# Refining an antibody against the HicA-like protein YcfA

The site on YcfA, a predicted bacterial RNA-binding protein of the HicA-like family, poses a mixed chemical problem. A helix presents positive and negative charges side by side, while a neighbouring strand exposes hydrophobic side chains. An antibody Fv must accommodate both. All structures and binding effects here are computed, not measured.

Target sequence: MPKLPVVSGAEVVRALERLGFVIVRQRGSHLVMRRGSAGCVVPNHRELKVGTLVGVLKQAGVSIEAFLEALHA

Starting Fv: VH: EVQLVESGGGLVQPGGSLRLSCEASEITISKYEMNWVRQAPGKGLEWVSIIFPSGSTYYADSVKGRFTISRDNSKNTMYLQMNSLRAEDTAVYYCARMGYNYALDFWGQGTLVTVSS VL: QSVLTQPPSVSAAPGQKVTISCSGSSSNFGFYGVSWYQQLPGTAPKLLIYDNNKRPSGIPDRFSGSKSGTSATLGITGLQTGDEADYYCGTKELFSAELVFGGGTKLTVL

A model of the two together, with the target as the first chain:
């Protein structure tokens, strides 16, 4: 399993945007993102715990490999 | 050095169609959000369309349904198919790359589209 | 869709300082950061400032940017006649994939 990086909420959002997601709502410190029927909620924090990142990617239906490629592209 | 070169502009009648091209060198356009931005003579900048690395596309309301952005990765070229052209579409059309920071950090020289009856 | 408001024109003498304002109409103004573009006569726009206050490589530090609340400012010190151009602010919209630009400010160096 690829090693997950330490990332901010902003970096997660940026990677998901490159994968076609759009922020559709902001609820406090949380950003709701959609791509068609897929969606996720990203905490807009300076640093996400690894468990939180895994949860976001699972909710979005995004593989760790696709996320890492989009993050570093 | 990074270069973006637009082509395909010209004179066209209202209701007509035109296809613009943007050929890139020194960058792989499929790795970046690529944009069309237009500028009517003597006017400001107006965002027209974007294509994401994923292939997702979005349009300004003023062109939605009439314009189609696309990309041919094998030619490292982006296109703007413009149908049902109107006088208000007269502008210089720029292609521009969006950097990681959401800014348009490289621009082409532009190609002029004139829609005149 | 947001509206970004800039003064239509500003002027100052060579060697002086000028500021150009950019006002957003929404509390979401600048969520993705504000950028500034210079368009010299007859040329394509060029990026001067990104992420509110950062300069790309090759942009001299006499160009500066700031953002506070729903307003952003481009500052230019040590004005030169070659700075005579149109200046645009821009930002990505929140809740869409759109970019928006201000109406532009013509800088005249007298």
């Amino acid at each position: 399993m690829p090693k997950l990086p330490v990332v901010s909420g902003a970096e997660v959002v940026r990677a998901l945007e490159r994968l076609g997601f759009v922020i559709v709502r902001q609820r406090g410190s949380h950003l709701v993102m959609r791509r068609g029927s897929a969606g996720c909620v990203v905490p807009n924090h300076r640093e996400l715990k690894v468990g939180t990142l895994v949860g976001v990617l699972k909710q979005a239906g995004v593989s760790i490999e696709a996320f890492l490629e989009a993050l570093h592209a | 050095e990074v270069q973006l070169v637009e082509s395909g502009g010209g004179l066209v009648q209202p209701g007509g169609s035109l296809r613009l091209s943007c050929e890139a060198s020194e960058i792989t356009i499929s790795k970046y959000e690529m944009n069309w931005v237009r500028q009517a003579p003597g006017k400001g900048l107006e965002w027209v369309s974007i294509i994401f690395p994923s292939g997702s596309t979005y349009y300004a309301d003023s062109v939605k349904g009439r314009f189609t952005i696309s990309r041919d990765n094998s030619k490292n070229t982006m296109y703007l198919q413009m149908n049902s052209l109107r006088a208000e579409d007269t502008a210089v059309y720029y292609c521009a790359r969006m950097g990681y920071n959401y800014a348009l950090d490289f621009w082409g020289q532009g190609t002029l589209v004139t829609v005149s009856s | 869709q947001s509206v970004l408001t800039q003064p239509p024109s500003v002027s100052a003498a060579p060697g002086q300082k000028v500021t150009i304002s950019c006002s957003g109409s929404s509390s979401n103004f600048g969520f993705y950061g504000v950028s500034w573009y210079q368009q010299l006569p007859g040329t394509a726009p060029k990026l001067l400032i990104y992420d509110n206050n950062k300069r790309p490589s090759g942009i001299p530090d006499r160009f500066s940017g700031s953002k506070s609340g729903t307003s952003a400012t481009l500052g230019i010190t040590g004005l030169q006649t070659g700075d005579e151009a149109d200046y645009y602010c821009g930002t990505k919209e929140l809740f869409s994939a759109e970019l928006v630009f201000g109406g532009g400010t013509k800088l005249t160096v007298l």

Residues are numbered sequentially along each chain. Initially, the heavy chain mainly faces target R14, E17 and R18 on the helix, and the light chain covers the strand from I23 to Q26. Each design is compared with the reference, the best design so far.

## Design 1: heavy-chain E33F/S54A

In the heavy-chain E33F/S54A variant, the predicted bond with the target is stronger than in the starting Fv. Position 33, in CDR-H1, trades salt bridges with target R14 and R18 for packing against E17 and R18. In CDR-H2, A54 keeps serine's backbone hydrogen bond to target R18 and its contact with L19.

Heavy-chain F52 gains contact with target G20 and V22, while heavy-chain G99 loses its hydrogen bond to R14. Neither edit can be credited alone, and both enter the reference.

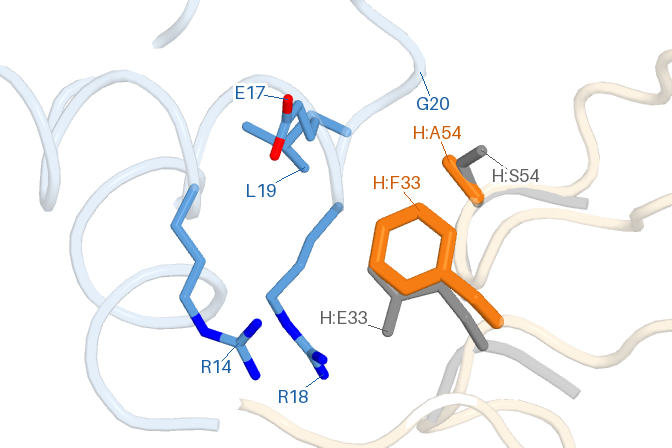
Heavy-chain E33F/S54A near target R14, E17, R18 and L19, with old side chains gray, new ones orange and target residues blue. Here and below, any dashes link polar atoms that lie close in one sampled model; the text goes by what most predictions agree on, which may be fewer bonds.

## Design 2: heavy-chain Y102H

With heavy-chain Y102H, the modelled interaction is greatly weakened. This CDR-H3 position still hydrogen-bonds to target E17 but no longer packs against it, suggesting that tyrosine's larger ring matters alongside its hydroxyl. Y102 stays.

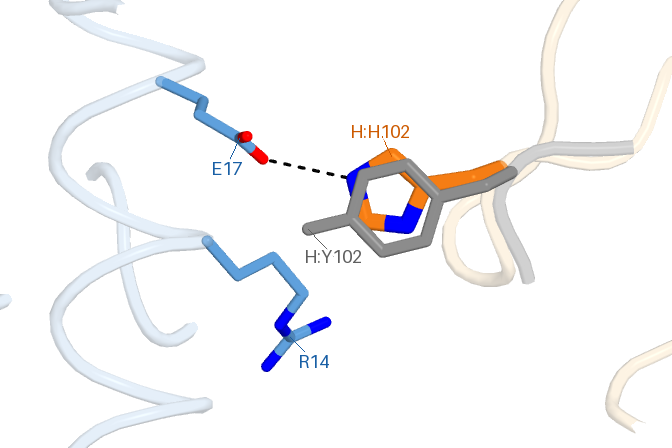
Heavy-chain Y102H beside target R14 and E17.

## Design 3: heavy-chain F33L/Y58A

Following heavy-chain F33L/Y58A, the Fv is predicted to bind far more weakly. The edits remove one ring lying against target E17 and R18 and another, in CDR-H2, against V22. No reliable pose emerges, so lost packing is only a plausible cause. Neither edit is kept.

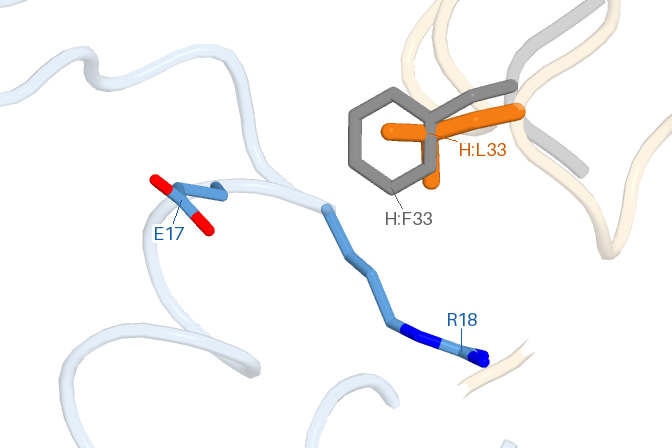
Heavy-chain F33L beside target E17 and R18.

## Design 4: heavy-chain F52V/A54E

In a word, the prediction for heavy-chain F52V/A54E is better. E54 retains the contacts with target R18 and L19 and adds a salt bridge to R35. The smaller V52 only grazes the surface where phenylalanine covered target E17, G20 and V22, and heavy-chain Y58 gains a hydrogen bond to the G20 backbone.

The new charge pair is an appealing explanation, though the edits are not tested separately. This design becomes the reference.

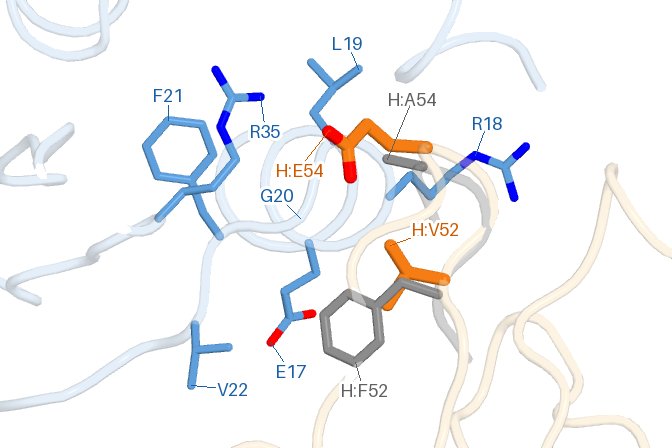
Heavy-chain F52V/A54E with target E17, R18, L19, G20, V22 and R35.

## Design 5: heavy-chain E54K and light-chain K92H

Once heavy-chain E54K and light-chain K92H are introduced, the Fv is expected to bind much more loosely. K54 replaces the acidic partner of target R35 with a positive charge, whereas K92, in CDR-L3, had only marginal contact with target E17. Repulsion is a reasonable suspicion, but there is no dependable pose to confirm it. Both edits are dropped.

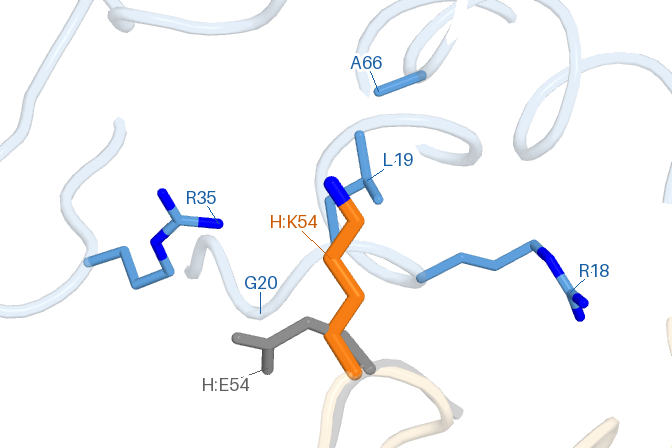
Heavy-chain E54K laid onto the earlier pose, near target R18, L19 and R35.

## Design 6: heavy-chain S56Y and light-chain F95S

With heavy-chain S56Y and light-chain F95S, the predicted bond is far weaker than in the reference. A bulky ring replaces a CDR-H2 serine that just brushes target G20 and R35, and CDR-L3 loses the ring covering I23 through Q26. The complex cannot be placed reliably, and either edit could be responsible. The reference stands.

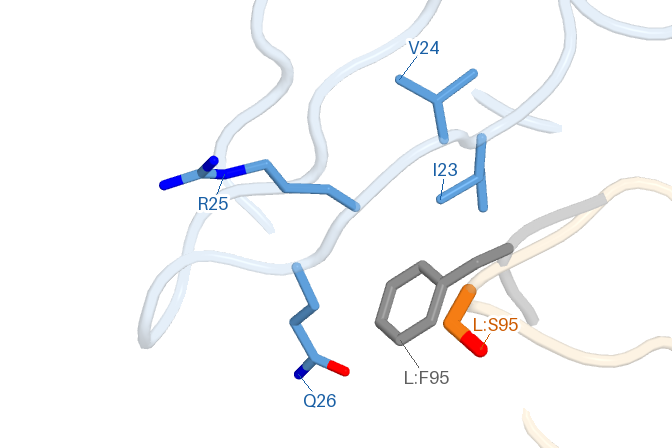
Light-chain F95S beside target I23, V24, R25 and Q26.

## Design 7: heavy-chain Y102Q

In the heavy-chain Y102Q variant, the computed interaction is sharply weakened. Glutamine can donate hydrogen bonds but lacks the ring that rests on target R14 and E17. Although the pose is uncertain, the outcome again suggests that polarity alone is insufficient. Tyrosine is retained.

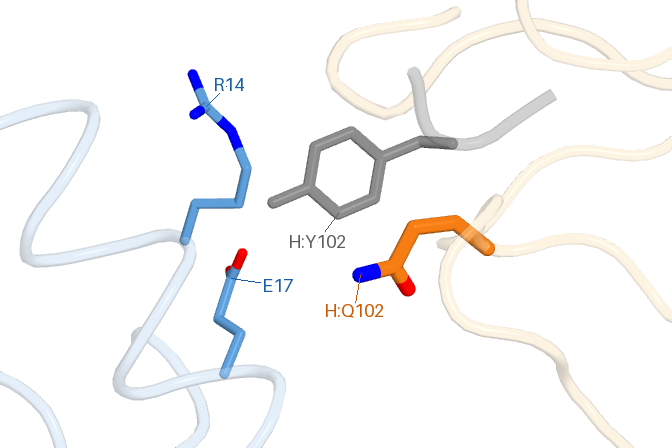
Heavy-chain Y102Q near target R14 and E17.

## Design 8: heavy-chain Y58F/Y102W

After heavy-chain Y58F/Y102W, the Fv is predicted to bind more weakly. F58 still contacts target V22 but has no hydroxyl for the G20 backbone. W102 maintains the hydrogen bond and packing with target E17 but loses R14. Either loss may contribute, and both tyrosines stay.

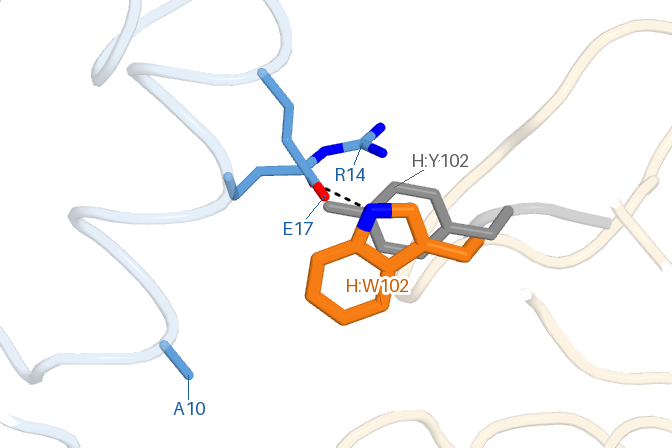
Heavy-chain Y102W with target A10, R14 and E17.

## Design 9: light-chain Y32N

The one-word forecast for light-chain Y32N is worse. In CDR-L1, tyrosine hydrogen-bonds to target E17 and packs against it, whereas asparagine, probably too short, makes no consistent contact. Neighbouring light-chain F31 also loses touch with target L31. The edit is discarded.

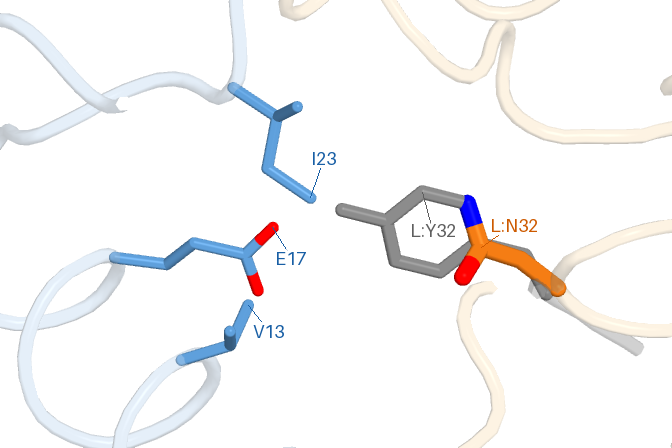
Light-chain Y32N near target V13, E17 and I23.

## Design 10: heavy-chain S56E

With heavy-chain S56E in place, the Fv is expected to bind far more loosely. An acid near target R35 might seem suitable, but no trustworthy pose results, and serine's slight contacts do not explain the drop. Crowding or repulsion from heavy-chain E54 is possible. S56 remains.

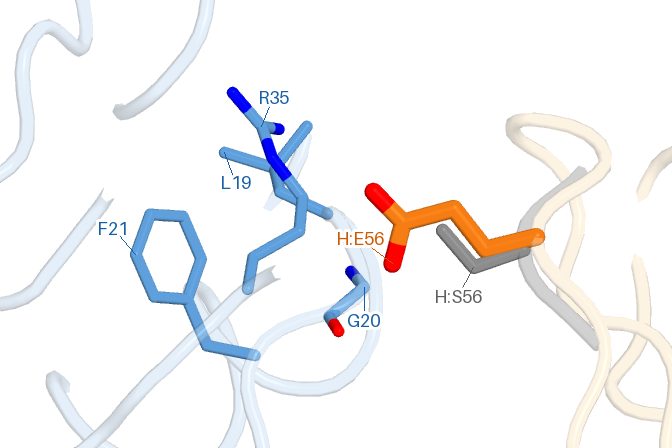
Heavy-chain S56E laid onto the earlier pose, near target G20 and R35.

## Design 11: heavy-chain F33W

In the heavy-chain F33W variant, the modelled bond is much weaker than in the reference. Tryptophan lies against target E17 and R18 just as phenylalanine does, so the contacts leave the result unexplained. The larger ring may fit poorly, and it is not kept.

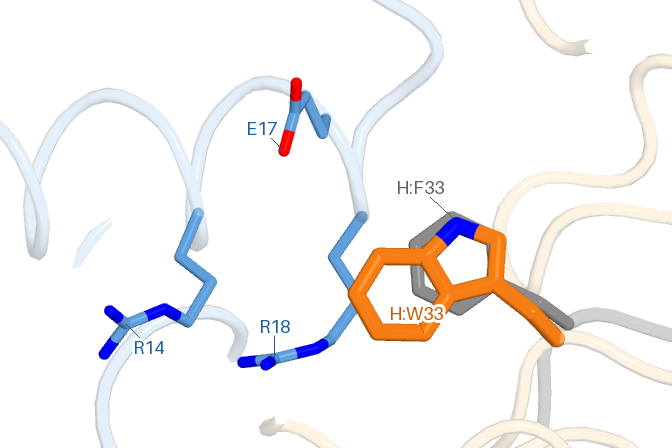
Heavy-chain F33W with target R14, E17 and R18.

## Design 12: heavy-chain Y58M/Y102D

With heavy-chain Y58M/Y102D, the predicted interaction is severely weakened. M58 loses the hydrogen bond to target G20 and scarcely reaches V22. D102 forms a salt bridge with target R14 but puts negative charge beside E17, formerly its hydrogen-bond partner.

Heavy-chain E54 and Y100 gain packing on target G20 and R18, respectively, apparently too little to compensate. The reference is unchanged.

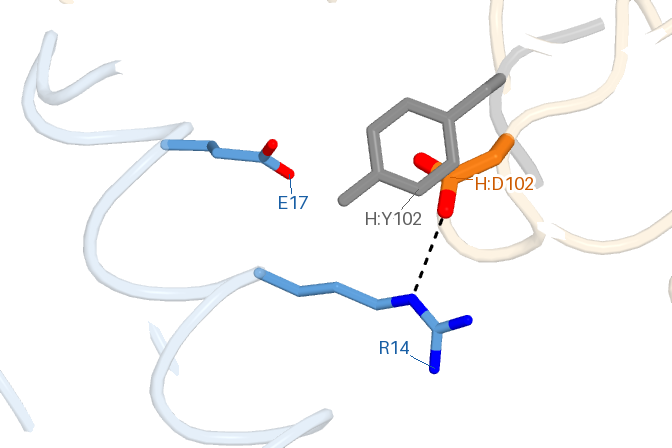
Heavy-chain Y102D near target R14 and E17.

## Design 13: heavy-chain F33E

Following heavy-chain F33E, the Fv is predicted to bind more strongly. Restoring the original glutamate replaces ring packing with salt bridges to target R14 and R18. These apparently outweigh the loss of heavy-chain K31's backbone hydrogen bond to R18 and light-chain Y32's packing on E17.

The gain in design 1 may therefore have come from S54A, or the preference at position 33 may depend on its neighbours. This is the new reference.

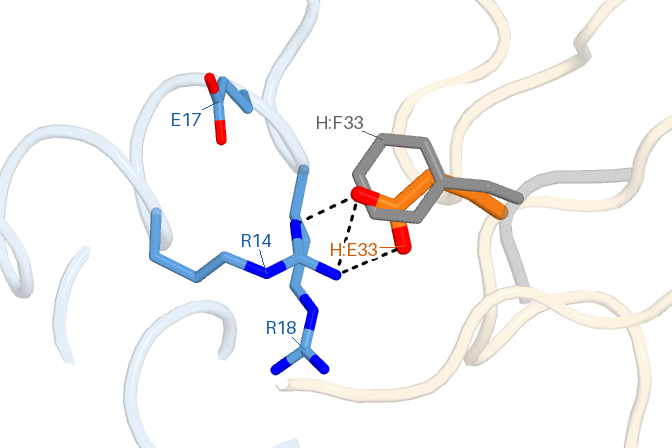
Heavy-chain F33E with target R14, E17 and R18.

## Design 14: light-chain A97Y

Summed up in a word, light-chain A97Y is predicted to be worse. Alanine in CDR-L3 hardly reaches target V22, while tyrosine packs against E17 and V22 and hydrogen-bonds to the E17 and F21 backbones. However, light-chain F31 loses target A10, V13 and N44, so the new contacts may come at the expense of more valuable ones. A97 stays.

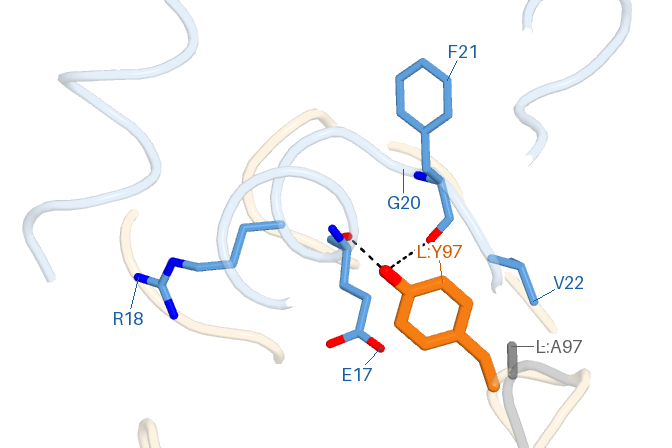
Light-chain A97Y near target E17, F21 and V22.

## Design 15: heavy-chain P53I and light-chain K92S

Once heavy-chain P53I and light-chain K92S are made, the Fv is expected to bind much more loosely. Proline in CDR-H2 rests on target R18, but isoleucine finds no stable contact. Light-chain position 92 exchanges its glancing contact with target E17 for a hydrogen bond to R25. The whole pose differs, obscuring each edit's role, and neither is retained.

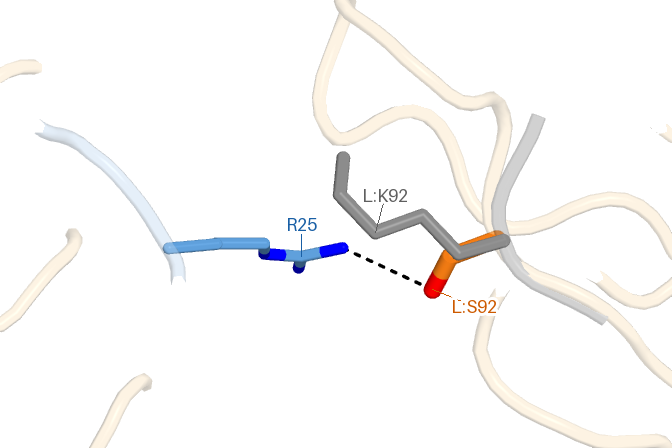
Light-chain K92S near target R25, with the old binder laid onto the new pose.

## What the target asks of a binder

Design 13 is the best overall. It differs from the start only by heavy-chain F52V/S54E, yet its predicted binding is far better and its interface is modelled with confidence.

Final Fv: VH: EVQLVESGGGLVQPGGSLRLSCEASEITISKYEMNWVRQAPGKGLEWVSIIVPEGSTYYADSVKGRFTISRDNSKNTMYLQMNSLRAEDTAVYYCARMGYNYALDFWGQGTLVTVSS VL: QSVLTQPPSVSAAPGQKVTISCSGSSSNFGFYGVSWYQQLPGTAPKLLIYDNNKRPSGIPDRFSGSKSGTSATLGITGLQTGDEADYYCGTKELFSAELVFGGGTKLTVL

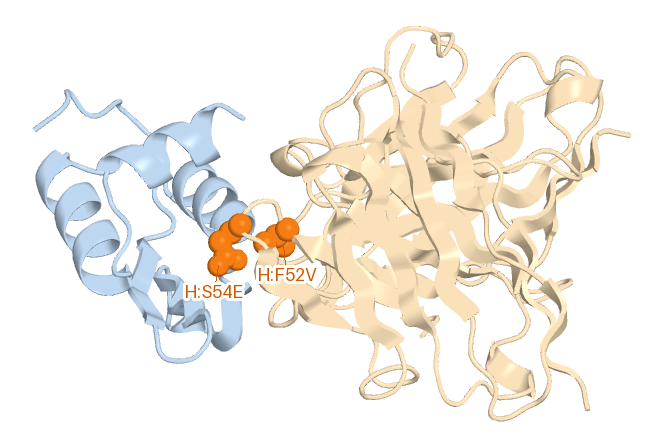
The final complex, with the target pale blue, the binder pale orange and side chains that differ from the start as orange spheres.

The predictions favor acids facing the target's arginines: heavy-chain E33 for R14 and R18, and E54 for R35. Heavy-chain P53, G99 and Y100 complete the contacts with R14 and R18. Target E17 is best served by tyrosines, heavy-chain Y102 and light-chain Y32, which offer hydrogen bonds without a negative charge. Heavy-chain Y58 similarly bonds to target G20 while covering V22. Hydrophobic light-chain F31, L94 and F95 gather around target I23 and its surroundings.

The predictions disfavor replacing those tyrosines, putting tryptophan at heavy-chain 33, and enlarging heavy-chain S56 or light-chain A97. An added contact is best judged together with the charges beside it and the existing contacts it displaces.